Target, a DUF192 domain-containing protein from a candidate bacterial phylum: MGLWGTILRPAAYEVRGEFVARAAPDLILVRHETLAVLGMSAMEQMAISVTPDQVDPLALKPGDQLRLAVRQDGERLVLVRIERR
Starting binder, a nanobody: QVQLVESGGGLVQTGGSLRLSCAASGRASSIPIMGWFRQAPGKEREFVSSIRLSSGSTFYANSVKGRFTISRDNAKNTVYLQMNSLKAEDTAVYYCAALGTYTTSLGHPILSFYWGQGTQVTVSS

Both chains are numbered straight along the sequences shown, so the nanobody numbers won't match an antibody scheme. The structures here were computed, and the changes in binding are likewise a model's predictions; nobody measured them.

The site on the target was mostly a greasy strand surface (A21, A23, A24, L27, L29) with a second patch around L38, G39, M40 and L77. Charged residues sat around it: R22, D26, E44, E75 and R76. In the starting model, the nanobody's F37, F47, F59 and F113 covered the strand surface. S50 in CDR2 hydrogen-bonded to the backbone of the target's A23, and R52 paired with its D26. CDR3 did the rest, with T104, S105, L106 and H108 around the target's L38 and G39, I110 on its Q72 and L77, and S112 bonded to the backbone of its Q45.

The first step was P109R/F113E, both in CDR3. P109 had only grazed the target's Q72, G74 and E75, while F113 was packed on A23, L27 and L29. P109R/F113E likely made a much looser binder than the current lead, which stayed the starting design. The model could not place either new side chain with confidence, so there were no new contacts to read. An acidic group facing alanine and leucines is a plausible cause, but the pair was never split, so P109R may share the blame.

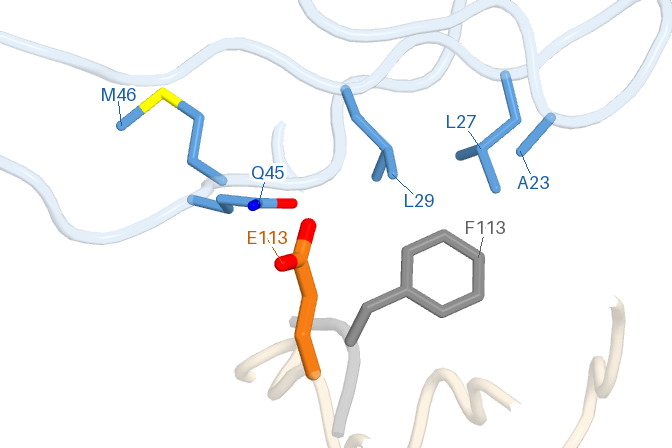
F113E in close-up, laid onto the earlier design's pose, with the old side chain in gray, the new one in orange and the target's A23, L27, L29, Q45 and M46 in blue. In every panel, a dashed line is a polar contact in that particular model; the text goes by what most predictions agree on, which may be fewer bonds.

Next came F113L alone, at the same phenylalanine on the target's A23, L27 and L29. Predicted affinity following F113L turned out about unchanged, and the lead stayed put. L113 still packed on the target's L29 and now reached Q45. Nearby, the binder's L99 picked up A47, while T104 lost M40 and S105 lost its bond to the G39 backbone. Leucine is smaller but still greasy, which probably kept this swap close to neutral.

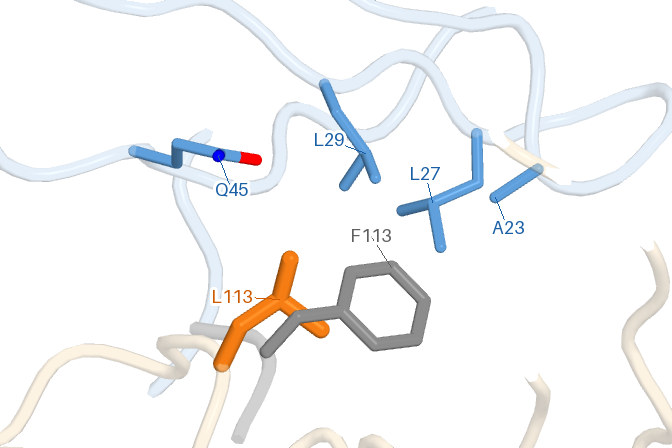
F113L in close-up, with the target's A23, L27, L29 and Q45.

The following step, F59L, was in CDR2, where F59 lay across the target's R22, A23, A24 and P25. Judged against the current lead, the F59L variant's hold on the target was predicted to be far looser, so it was dropped. The new side chain had no reliable placement. Leucine is greasy too, so the likely loss was the size and flat aromatic face of phenylalanine.

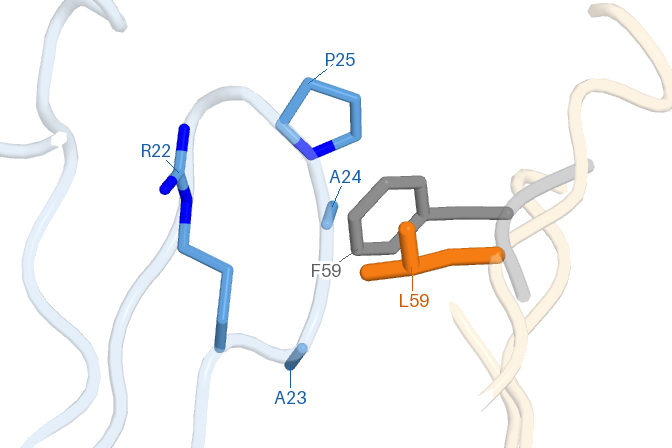
F59L in close-up, with the target's R22, A23, A24 and P25.

L106I then changed a CDR3 leucine that packed on the target's L38 and G39. The model expected L106I to make the binder neither noticeably tighter nor looser, and the lead was kept. I106 held on to L38 but let go of G39, and T104 lost its contact with M40. The two side chains are isomers, equally greasy and equal in size, which fits so small an effect.

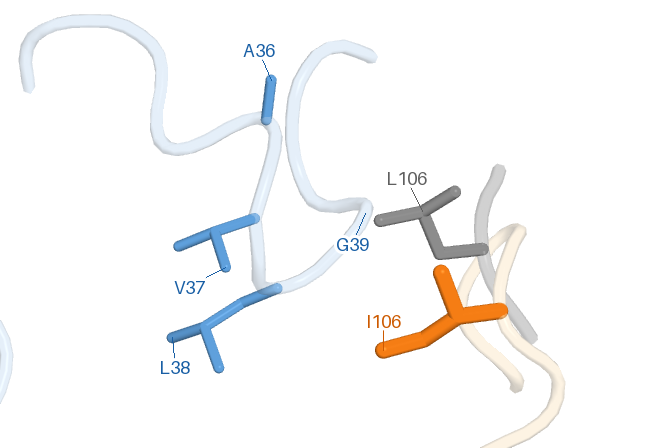
L106I in close-up, with the target's A36, V37, L38 and G39.

Back in CDR2, R52Y replaced the arginine that formed a salt bridge with the target's D26. Predicted affinity following R52Y turned out higher, and this variant became the current lead. Y52 kept hold of D26 through a hydrogen bond and also packed on A24. The likely reason is that tyrosine can do both jobs, polar toward the aspartate and aromatic against the alanine, and that this outweighed the lost charge pairing.

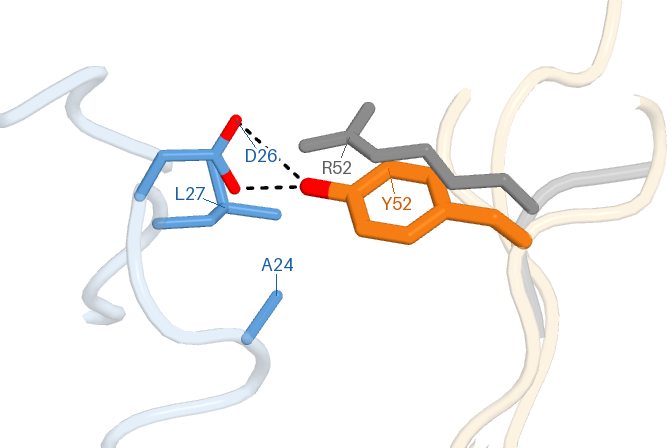
R52Y in close-up, with the target's A24, D26 and L27.

F59R/L99R was tried on that new lead. F59 now packed on the target's A24 and P25, and L99 in CDR3 sat only loosely near A47. Judged against the current lead, the F59R/L99R variant's hold on the target was predicted to be far looser, so R52Y remained the lead. Neither arginine could be placed with confidence. Putting a charge where an aromatic ring had covered alanine and proline probably hurt, in line with the F59L result, though the share due to L99R is unknown.

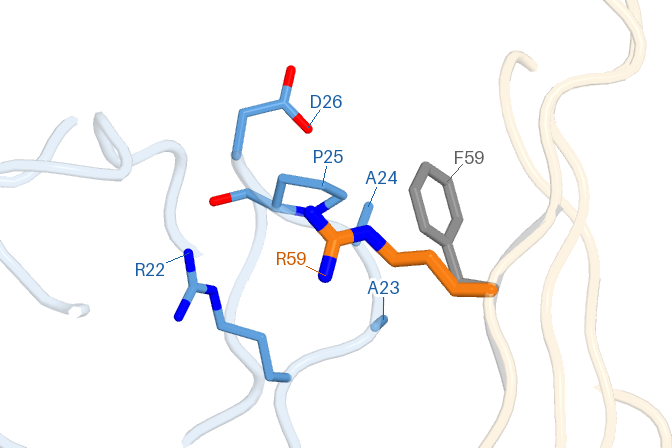
F59R in close-up, laid onto the earlier design's pose, with the target's R22, A23, A24, P25 and D26.

I33L/T101V paired a CDR1 residue that packed on the target's L27 with a CDR3 threonine that hydrogen-bonded to E75 and packed against it. I33L/T101V likely made a tighter binder than the current lead and was carried forward. The contacts don't account for the gain: L33 only skimmed the target's A23, A24 and L27, and V101 kept the packing on E75 but not the hydrogen bond. Which replacement helped can't be told from the pair.

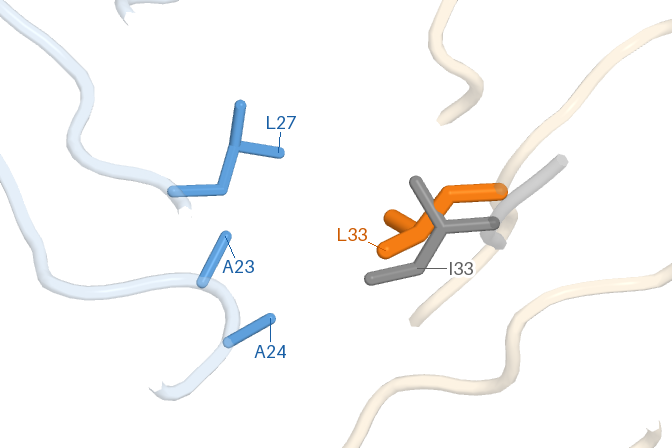
I33L in close-up, with the target's A23, A24 and L27.

I110Y/L111E changed two neighbors in CDR3. I110 had packed on the target's Q72 and L77. L111 had packed on E75 and R76, and its backbone was paired with that of E75. Predicted affinity following I110Y/L111E turned out higher, so the double variant became the current lead. Y110 packed on the target's M40 and L77, while E111 kept the backbone pairing with E75, added one with A47, and lay against R76. P109's backbone also gained a hydrogen bond to Q72, and F113 regained A23. In exchange, Y102 lost its contacts with the target's E44, and S105 lost its backbone pairing with G39. A broad aromatic on greasy residues and an acid beside an arginine both look sensible, but the two replacements were not separated.

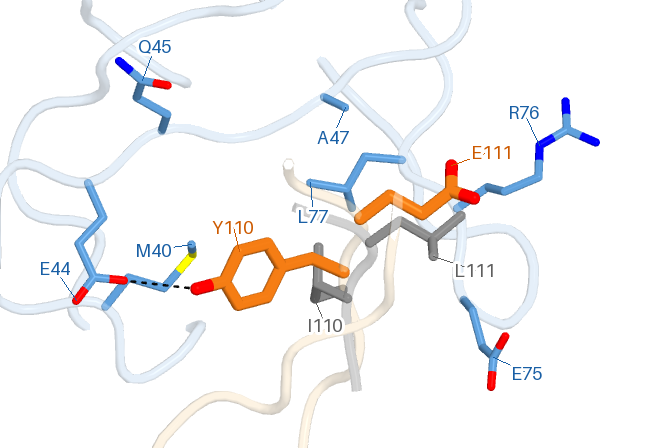
I110Y/L111E in close-up, with the target's M40, E44, Q45, A47, E75, R76 and L77.

S112H/F113L came next. The side chain of S112 hydrogen-bonded to the backbone of the target's Q45, and F113 packed on A23 and L29. Judged against the current lead, the S112H/F113L variant's hold on the target was predicted to be far looser, and the lead stood. H112 packed on the target's E44 instead of bonding to Q45, and L113 kept only L29. Contacts from L99, T104 and S105 to L27, M40 and the G39 backbone also went. The bulkier histidine seems to have cost the serine's bond, though this pair alone can't apportion the damage.

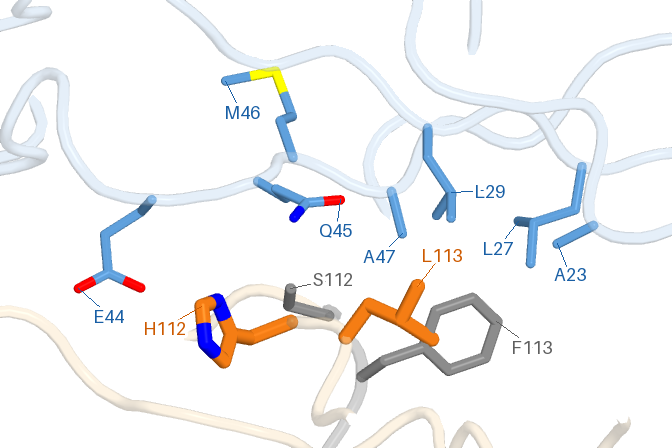
S112H/F113L in close-up, with the target's A23, L27, L29, E44, Q45, M46 and A47.

Y102R/S112H combined that histidine with a change at Y102, which had no steady contact with the target in the current lead. Y102R/S112H likely made a much looser binder, and the lead was unchanged. R102 did form a salt bridge with the target's E44, and the binder's W115 packed on Q45, but H112 merely brushed E44 and Q45 and the bond to the Q45 backbone was gone. A new charge pair evidently did not make up for the rest in the model.

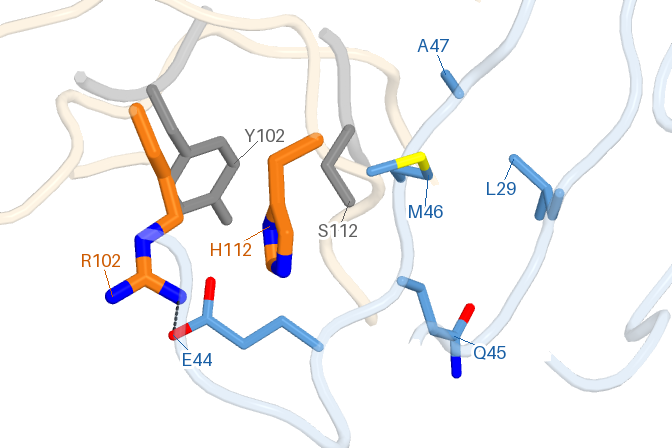
Y102R/S112H in close-up, with the target's L29, E44, Q45, M46 and A47.

P109A/S112R followed. P109 offered a backbone hydrogen bond to the target's Q72 and packing on E75, and S112 still held the Q45 backbone. Predicted affinity following P109A/S112R turned out lower, so it was not kept. A109 preserved both of P109's contacts. R112 exchanged the Q45 bond for a salt bridge with E44, L33 now packed on L27, and T104 lost its contacts with L38 and M40. That points to the large, charged R112 more than to A109, but only as an inference.

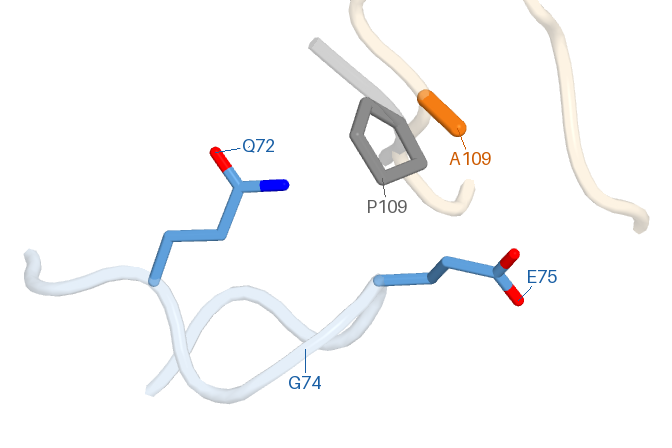
P109A in close-up, with the target's Q72, G74 and E75.

L33I/Y52E returned position 33 to its original isoleucine and put an acid at position 52. L33 lay lightly over the target's A23, A24 and L27, while Y52 packed on A24 and D26 and hydrogen-bonded to D26. Judged against the current lead, the L33I/Y52E variant's hold on the target was predicted to be far looser, and the lead remained. Neither side chain had a dependable pose. Glutamate near the target's D26 sets like charges against each other, the likeliest problem, though L33I came along with it.

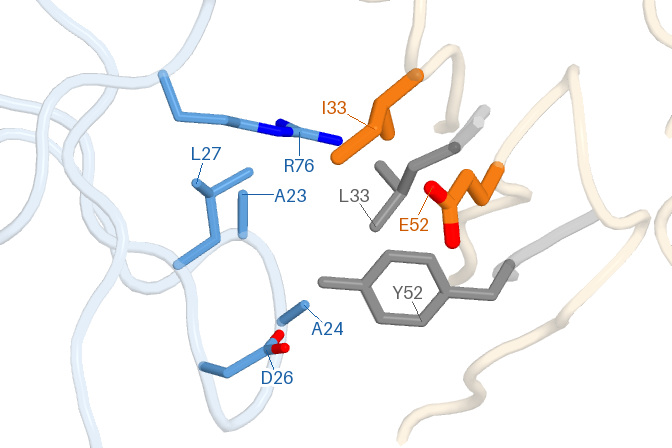
L33I/Y52E in close-up, with the target's A23, A24, D26, L27 and R76.

S112H was then tested by itself, against the same serine bonded to the Q45 backbone. S112H alone likely made a much looser binder than the current lead, which was retained. H112 only grazed the target's E44 and Q45. F37 gained A23, but L99 lost L27, and T104 lost the L38 backbone and M40. So the histidine was enough on its own to bring a large predicted loss, probably because it is too bulky for a spot where a small hydroxyl fits.

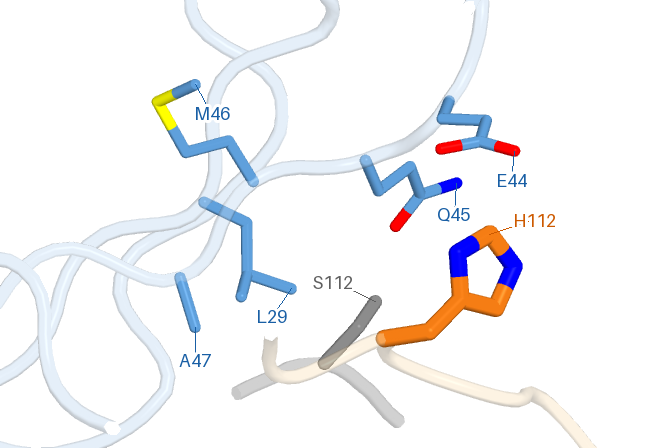
S112H in close-up, with the target's L29, E44, Q45, M46 and A47.

F113L also got a solo step in this background, where F113 packed on the target's A23 and L29. Predicted affinity following F113L turned out lower this time, and the lead was kept. L113 held L29 but lost A23. The smaller side chain probably covered less of the strand, a cost that had not shown in the starting background.

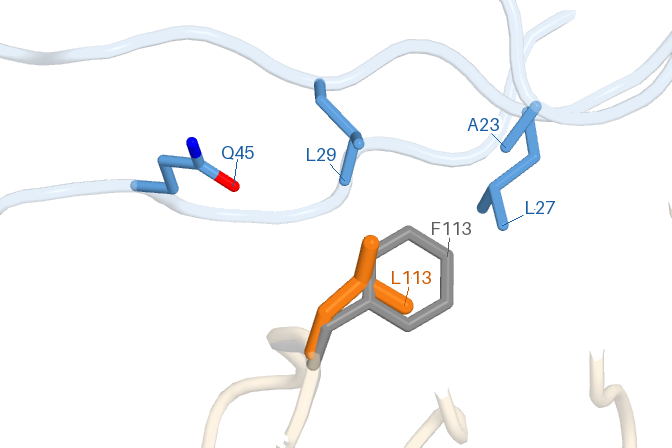
F113L in close-up in the later background, with the target's A23, L27, L29 and Q45.

L106I/Y110W altered two more CDR3 contacts: L106 on the target's L38 and G39, and Y110 on M40 and L77. Judged against the current lead, the L106I/Y110W variant's hold on the target was predicted to be far looser, so it was set aside. I106 kept its contacts, and W110 even added M46, yet T104 lost its bond to the L38 backbone and its packing on L38 and G39. L106I had been near neutral earlier, so the bulkier tryptophan is the likelier culprit, though it was never tried alone.

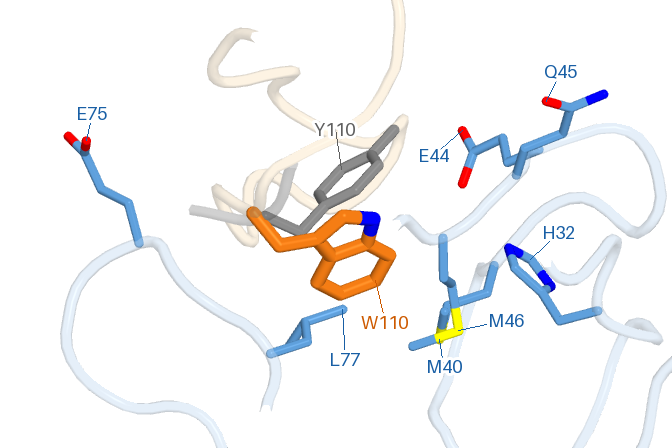
Y110W in close-up, with the target's H32, M40, E44, Q45, M46, E75 and L77.

S50A/P109S touched CDR2 and CDR3 together. The S50 side chain hydrogen-bonded to the A23 backbone, and P109 made its backbone bond to Q72 and packed on E75. S50A/P109S likely made a much looser binder, and the lead held. No trustworthy pose came out for either residue. Alanine cannot make the serine's side-chain hydrogen bond, a reasonable suspect, but P109S was not tested separately.

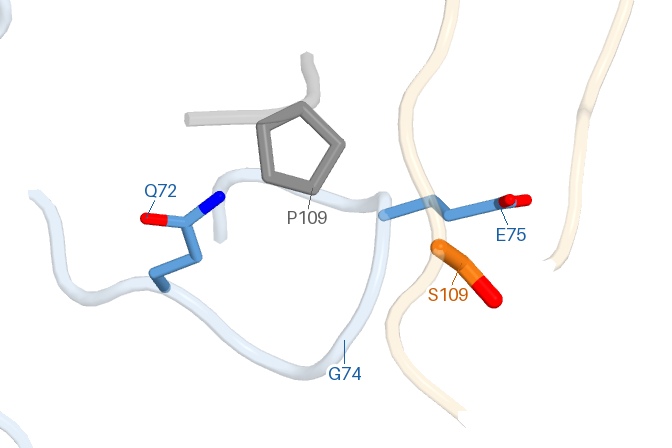
P109S in close-up, laid onto the earlier design's pose, with the target's Q72, G74 and E75.

L33A trimmed the CDR1 leucine that rested lightly against the target's A23, A24 and L27. Predicted affinity following L33A turned out far lower, and the lead was not replaced. The model gave A33 no confident position. Such light contacts would not have suggested so large a loss; the missing greasy bulk is the probable cause.

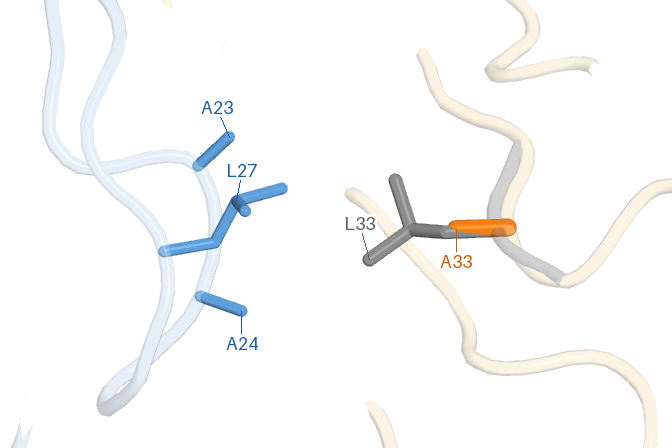
L33A in close-up, laid onto the earlier design's pose, with the target's A23, A24 and L27.

The best design overall was therefore the I110Y/L111E variant, which also carried R52Y and I33L/T101V. It was predicted to bind far more tightly than the starting nanobody, with a confidently modelled interface: QVQLVESGGGLVQTGGSLRLSCAASGRASSIPLMGWFRQAPGKEREFVSSIYLSSGSTFYANSVKGRFTISRDNAKNTVYLQMNSLKAEDTAVYYCAALGVYTTSLGHPYESFYWGQGTQVTVSS

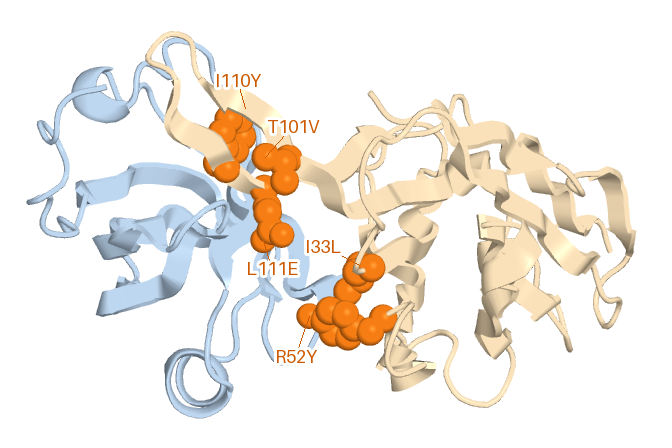
The whole final complex, with the target in pale blue, the binder in pale orange and the side chains that differ from the start as orange spheres.

As for what this target wants, the predictions favor aromatic cover over its alanine-rich strands. Keep phenylalanine at 59, since leucine failed there alone. Phenylalanine is also the safer choice at 113, where leucine ranged from neutral to worse and glutamate fared badly in a pair. Position 52 favors tyrosine, which can pack on A24 and still bond to D26; avoid an acid there. Position 33 needs greasy bulk: alanine was a large predicted loss, while leucine over isoleucine rests only on paired changes.

In CDR3, keep a small serine at 112 for the Q45 backbone. Histidine failed alone, and arginine did worse in a pair despite its salt bridge with E44. Serine at 50, bonding to the A23 backbone, looks worth keeping too, with less certainty. Leucine or isoleucine seems to serve at 106 against L38. Tyrosine at 110 and glutamate at 111 were favored as a pair, facing M40 and L77 on one side and R76 on the other, and tryptophan at 110 looks risky. Above all, the predictions warn against gaining a new charge pair at the rim by giving up a snug contact.